Interviewer: The target is a Paenochrobactrum transcriptional regulator with an XRE-family HTH domain: MSSKSVLENIQNLVGHGVHIVQAVRQSLGYSIEELAVVCGLTSDEITLLENSDQVEPKKLARITSAAGFQPETIDKILVKAS

The starting nanobody, numbered sequentially, is: QVQLQESGGGLVQAGGSLRLSCTTSGLTLSYYILSWFRQAPGEEREFVGAIGGLYSSTDYADSVKGRFTISRDNAKNTFYLQMNSLKTEDTAVYYCAALGLSGTVSVENVKYWGQGTQVTVSS

Folding the sequences together gives this model.
Amino acid sequence: MSSKSVLENIQNLVGHGVHIVQAVRQSLGYSIEELAVVCGLTSDEITLLENSDQVEPKKLARITSAAGFQPETIDKILVKAS
Amino acid sequence: QVQLQESGGGLVQAGGSLRLSCTTSGLTLSYYILSWFRQAPGEEREFVGAIGGLYSSTDYADSVKGRFTISRDNAKNTFYLQMNSLKTEDTAVYYCAALGLSGTVSVENVKYWGQGTQVTVSS
Repeated sequence: MSSKSVLENIQNLVGHGVHIVQAVRQSLGYSIEELAVVCGLTSDEITLLENSDQVEPKKLARITSAAGFQPETIDKILVKAS
Repeated sequence: QVQLQESGGGLVQAGGSLRLSCTTSGLTLSYYILSWFRQAPGEEREFVGAIGGLYSSTDYADSVKGRFTISRDNAKNTFYLQMNSLKTEDTAVYYCAALGLSGTVSVENVKYWGQGTQVTVSS
């Protein structure tokens, strides 16, 4: 999946109420375990993030970098009205 | 206990400016999406704009782009709506809001609402 296709899928999932971390993971085609390895986090940390209304900035930055996006790209998805 | 409180509303002439403030307690602002909505009588509450908690990216309703600016001061637990070139159609009750990380900015996804402040733009 190209970077544009991944971004479009993230936007679509978030537009349907999916948590941003879950949307990134699913659009990359990763399991929780795979995302954890790529991000340098634990599987428990990914699970916690996907179930949290807020996220520590450094952890979100690791996830956005793993997806191949600039940090502000994900921020822009989150601020869009649906 | 999370609380959001707007201030700075009032009466202003068309073409004028106002700055609204939303003072928060019980939040770490950088962890939330922060937004302003407004509601005119007989209408649904509508999106005005939002600012990202992490990187301060912004988005605005088309009707206010270029005229309104959202900013924040995390040290003061406060975020702002600077409204310039005001028009009579901007007359509404303005609400500040905080949202989590599930879904886009919409009334349904707001976690915490302020009480509202009236802005009235006279011709």

All structures and binding changes here are computed by a model, not measured.

What consequence do D59V in CDR2 and T104N in CDR3 have for binding?

Designer: Predicted binding becomes far weaker, so the starting sequence stays. The binder's Asp59 originally rests against target Val79, while its Thr104 touches Val14 and hydrogen-bonds to Ser82. The mutant has no reliably modelled placement, so contacts cannot tell us which mutation is responsible.

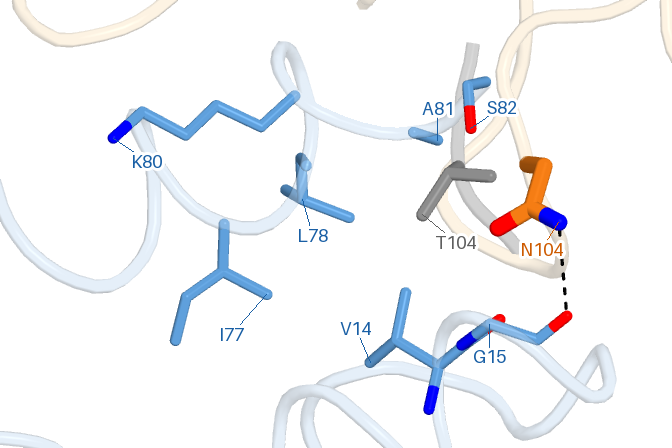
T104N near target Val14, Lys80 and Ser82, with the old side chain gray, the new one orange and target residues blue. Throughout, dashed lines are the polar contacts of just the one model drawn; a bond that most other predictions lack is treated as absent in the text.

Interviewer: Evaluate Y55L in CDR2 with T104L: better, worse or equivalent?

Designer: A better predicted binder, and it becomes the parent sequence. Leu55 keeps tyrosine's contacts with target Pro71, Glu72 and Asp75. Leu104 gives up threonine's hydrogen bonds but spreads across target Val14, Gly15 and Lys80 through Ser82. Covering more nonpolar surface may help, though either mutation could contribute.

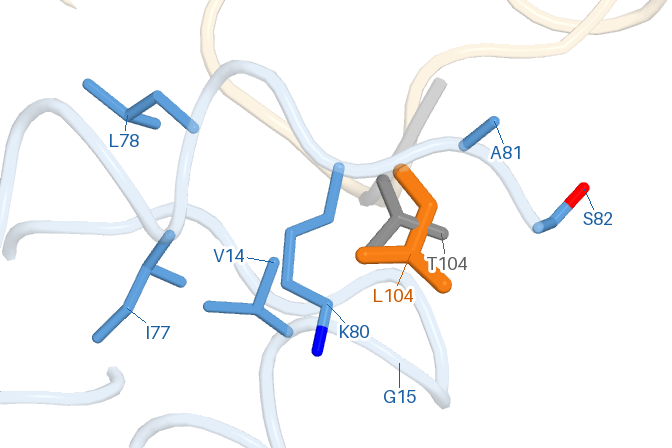
T104L beside target Val14, Gly15, Lys80 and Ala81.

Interviewer: Are L99M and G103Y, both in CDR3, likely to strengthen binding?

Designer: Yes, the model favors them, and both join the parent sequence. Position 99 has no consistent target contact with either residue. Gly103 offers a backbone hydrogen bond to target Val18, whereas tyrosine lays its ring against Gly17, Val18 and His19. That added surface is a plausible cause, although methionine could act indirectly.

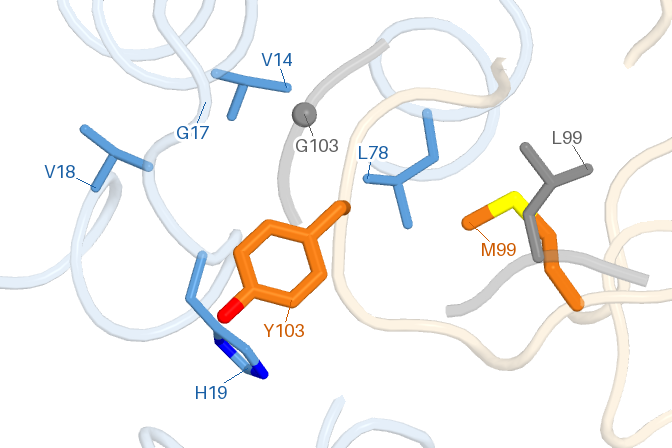
G103Y and L99M, with target Gly17, Val18 and His19.

Interviewer: Do A50I in CDR2 and K111N in CDR3 bring stronger binding than the parent sequence?

Designer: No, predicted binding weakens. Ile50 touches target Val79 just as alanine does, while Asn111 loses lysine's salt bridge to target Asp53. The missing charge pair may matter, but so might the extra bulk at 50.

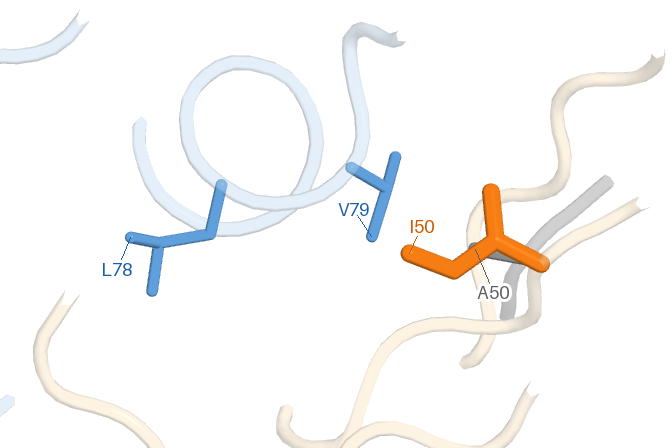
A50I beside target Leu78 and Val79.

Interviewer: What do Y31W in CDR1 and L104I do to binding?

Designer: Predicted binding is about unchanged, and neither is kept. Trp31 extends tyrosine's contact with target Pro57 to Gln54 and Glu56. Ile104 retains target Val14, Lys80 and Ser82 but loses Leu78. Both swaps may be tolerated, or their effects may cancel.

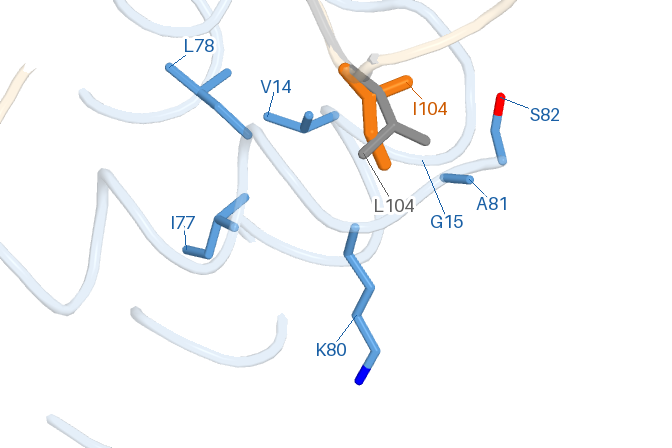
L104I among target Val14, Leu78, Lys80 and Ser82.

Interviewer: How do L101G and Y103N in CDR3 rate?

Designer: A far worse binder, by prediction. Leu101 sits against target Pro57, Leu60 and Leu78; glycine leaves only a backbone hydrogen bond to Asp53. Asn103 merely grazes the stretch tyrosine covers. Stripping nonpolar surface from both positions probably explains the drop.

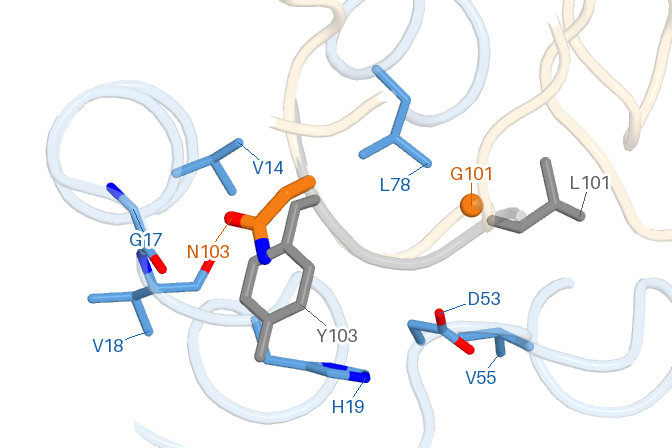
L101G and Y103N, with target Val18, His19, Asp53 and Leu78.

Interviewer: Are S57N and D59L in CDR2 likely to help?

Designer: No, they probably weaken binding greatly. Ser57 hydrogen-bonds to target Asp75 and the backbone of Glu72, while asparagine only touches Lys76. Leu59 keeps aspartate's contacts with target Val79 and Lys80 and adds Ala81, but removes a negative charge near that lysine. Either polar loss could be costly.

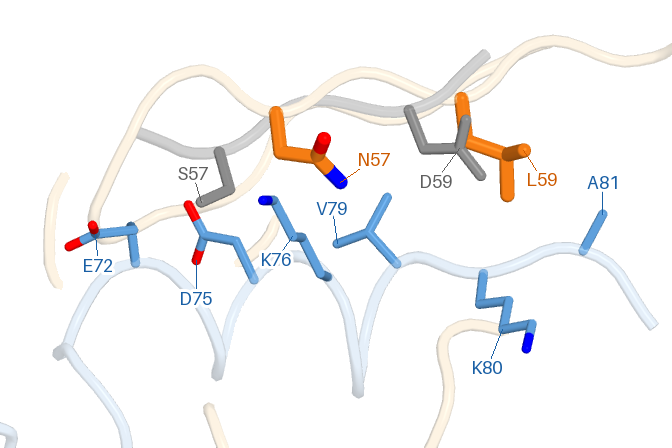
S57N and D59L, with target Glu72, Asp75, Val79 and Lys80.

Interviewer: Do Y103G and L104G improve on the parent sequence?

Designer: No, modelled binding weakens. The glycines make backbone hydrogen bonds to target Val18 and Val14, respectively. These apparently cannot replace the tyrosine's and leucine's side-chain packing, and paired glycines may also loosen the loop.

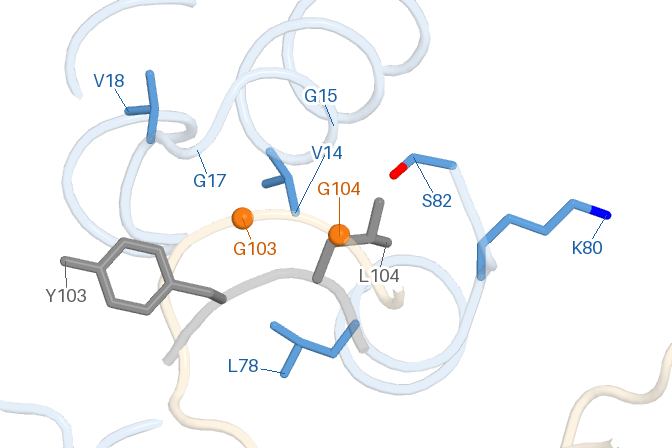
L104G and Y103G, with target Val14, Val18 and Leu78.

Interviewer: What follows from S102L and Y103H in CDR3?

Designer: Binding is expected to become much weaker. Ser102 hydrogen-bonds to the backbones of target Ile20 and Asp53. Leucine touches His19 and Asp53 through Val55 but makes neither bond, suggesting this spot suits a small polar residue. His103 also shrinks tyrosine's footprint to target Gly17 alone.

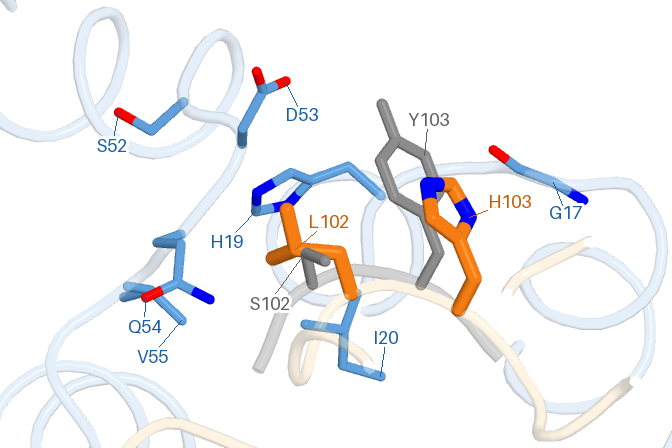
S102L and Y103H, with target Gly17, His19, Ile20 and Asp53.

Interviewer: Is the design with D59E and Y103N better, worse or equivalent?

Designer: Worse, in the prediction. Glu59 preserves both the charge and the contacts with target Val79 and Lys80. Asn103 trades the ring's packing for a hydrogen bond to the backbone of target Gly17, which looks the likelier cause.

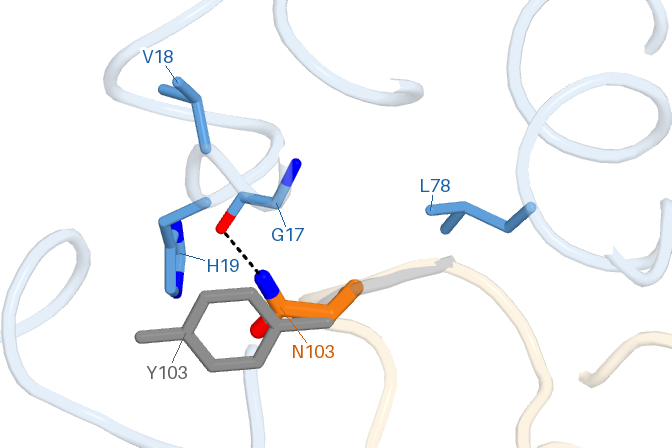
Y103N beside target Gly17, Val18 and His19.

Interviewer: Is Y103G with L104I likely to strengthen binding?

Designer: No, it probably weakens it. Gly103 only brushes the target, and Ile104 keeps target Val14 and Ser82 but loses Leu78 and Lys80. Since L104I also appears in a neutral design, I suspect the missing tyrosine.

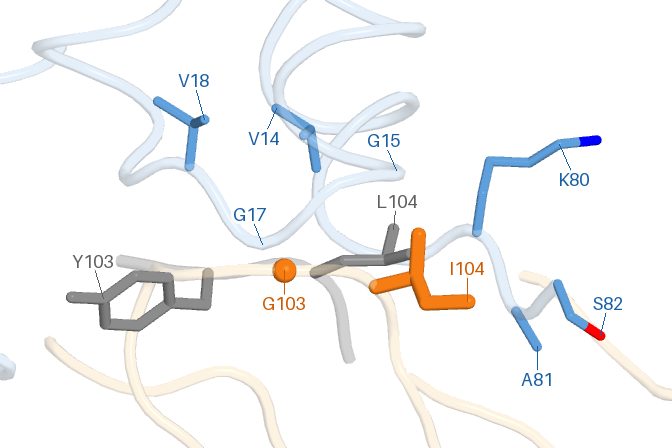
L104I and Y103G, with target Val14, Gly17, Val18 and Ser82.

Interviewer: Do Y31D in CDR1 and G53A in CDR2 yield stronger binding than the parent sequence?

Designer: Yes, stronger binding is predicted, and both are carried forward. Their own contacts hardly explain it: Asp31 still touches target Pro57, and Ala53 keeps glycine's backbone hydrogen bond to target Asp75. However, binder Leu54 gains target Pro71 and Ile74, and binder Ser102 gains a hydrogen bond to His19, though some hydrogen bonds elsewhere disappear. Alanine may steady CDR2, but that is an inference.

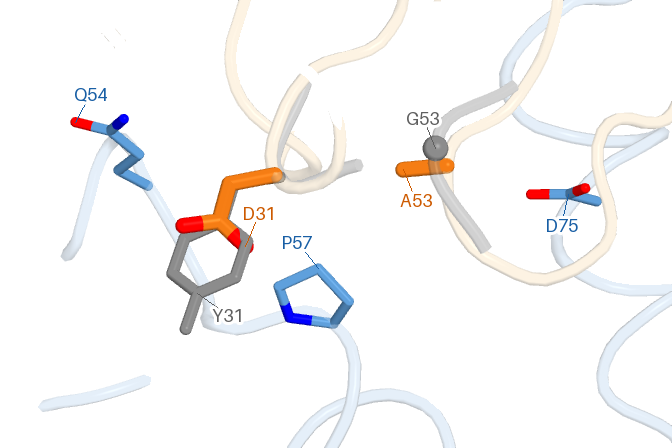
Y31D and G53A, with target Gln54, Pro57 and Asp75.

Interviewer: What effect do V105M and K111R in CDR3 have?

Designer: Predicted binding falls sharply. Val105 touches target Val79 and pairs its backbone with Leu78; methionine bonds to the backbone of Ser82 instead, and binder Leu104 also loses Leu78. Arg111 forms a salt bridge with target Asp53, where lysine now only skims Gln54. That bridge apparently cannot offset the disturbed loop.

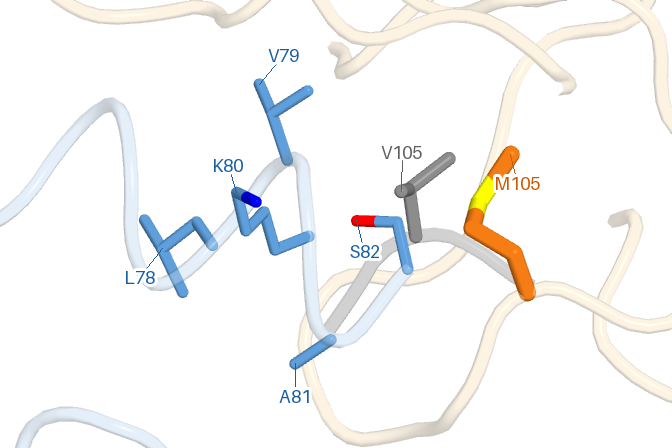
V105M near target Leu78, Val79 and Ser82.

Interviewer: How do you evaluate S57T with Y103G?

Designer: A much worse predicted binder. Thr57 keeps serine's hydrogen bonds to target Asp75 and adds contact with Lys76. Gly103 again swaps ring packing for a backbone bond to target Val18. The drop exceeds that of earlier Y103G designs, so threonine may contribute, though its contacts do not show how.

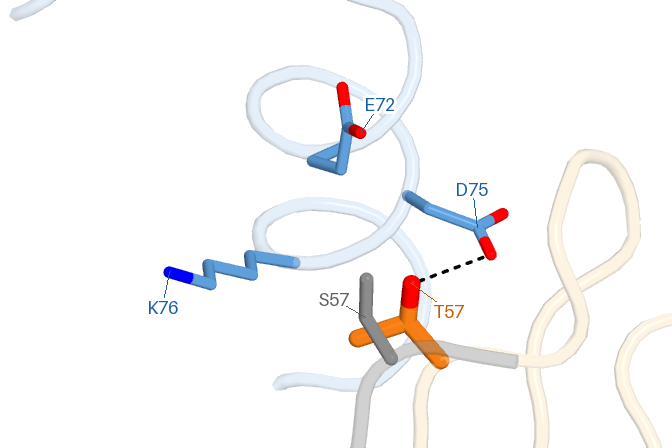
S57T beside target Glu72, Asp75 and Lys76.

Interviewer: Are L104W and V105T likely to tighten binding?

Designer: No, they probably weaken it greatly. Trp104 keeps target Val14 but leaves Leu78 and Lys80 for Gly15, Gly17, Ala81 and Ser82. Thr105 retains valine's contacts and adds hydrogen bonds to the target backbone at Leu78 and Val79. Binder Leu54 also loses target Leu60 and Pro71, so the bulky ring may be shifting the whole fit.

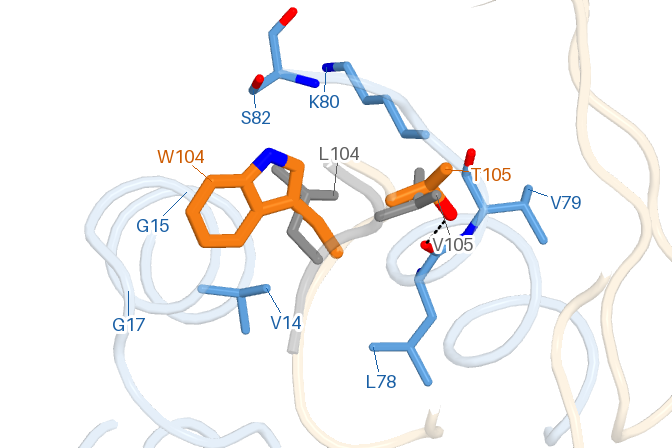
L104W and V105T, with target Val14, Gly17, Leu78 and Val79.

Interviewer: Do D31Y and Y103G bring stronger binding than the parent sequence?

Designer: No, computed binding weakens. Tyr31 keeps target Pro57, adds Gln54 and hydrogen-bonds to Glu56. Gly103 is left with its backbone bond to target Val18, and binder Leu101 slips off Pro57 and Leu60. The loss fits the other designs that remove Tyr103, though the reversal at 31 may share the blame.

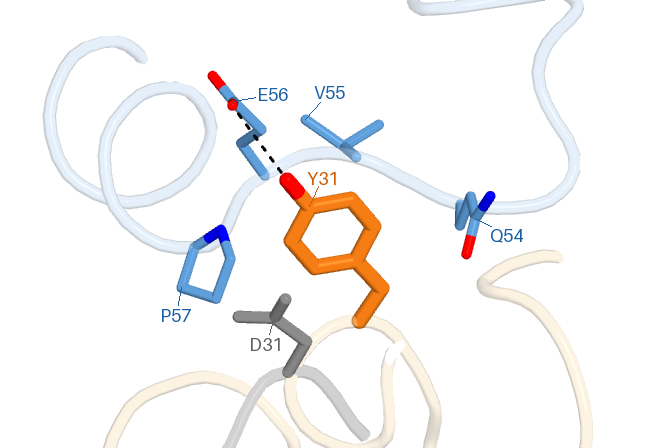
D31Y near target Gln54, Glu56 and Pro57.

Interviewer: Which design is best overall?

Designer: The one carrying Y31D, G53A, Y55L, L99M, G103Y and T104L. It is predicted to bind far better than the start, with a confidently modelled interface: QVQLQESGGGLVQAGGSLRLSCTTSGLTLSDYILSWFRQAPGEEREFVGAIGALLSSTDYADSVKGRFTISRDNAKNTFYLQMNSLKTEDTAVYYCAAMGLSYLVSVENVKYWGQGTQVTVSS

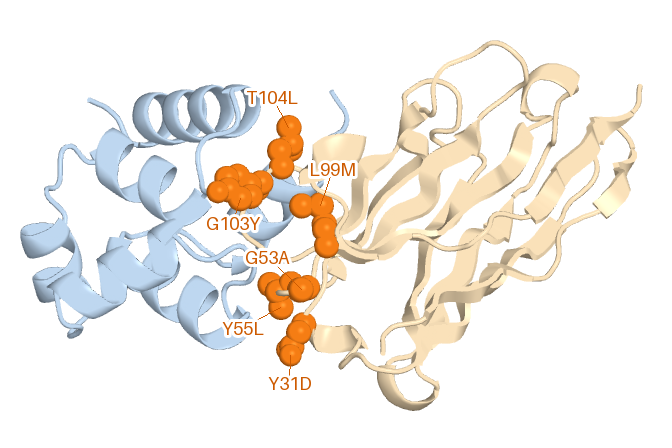
The final complex, with the target pale blue, the binder pale orange and side chains that differ from the start as orange spheres.

Interviewer: What does this target want from a binder?

Designer: The predictions favor nonpolar packing framed by hydrogen bonds. In CDR3, that means tyrosine at 103 over target Gly17 to His19, and a medium aliphatic side chain at 104 against Val14. Leu101 covers target Pro57 and Leu60, Val105 lies along Leu78 and Val79, and a small polar Ser102 bonds to His19 and the nearby target backbone.

In CDR2, they favor leucines at 54 and 55 around target Pro71, with the binder's backbone from 53 to 57 and the Ser57 hydroxyl holding target Asp75. Aspartate stays at 59, near target Lys80.

Because the mutations come in pairs, individual preferences remain inferences. Still, the predictions argue against shrinking 101 or 103, enlarging 57, 102 or 105, putting tryptophan at 104 or a hydrophobic residue at 59, and trading side-chain packing for an extra hydrogen bond.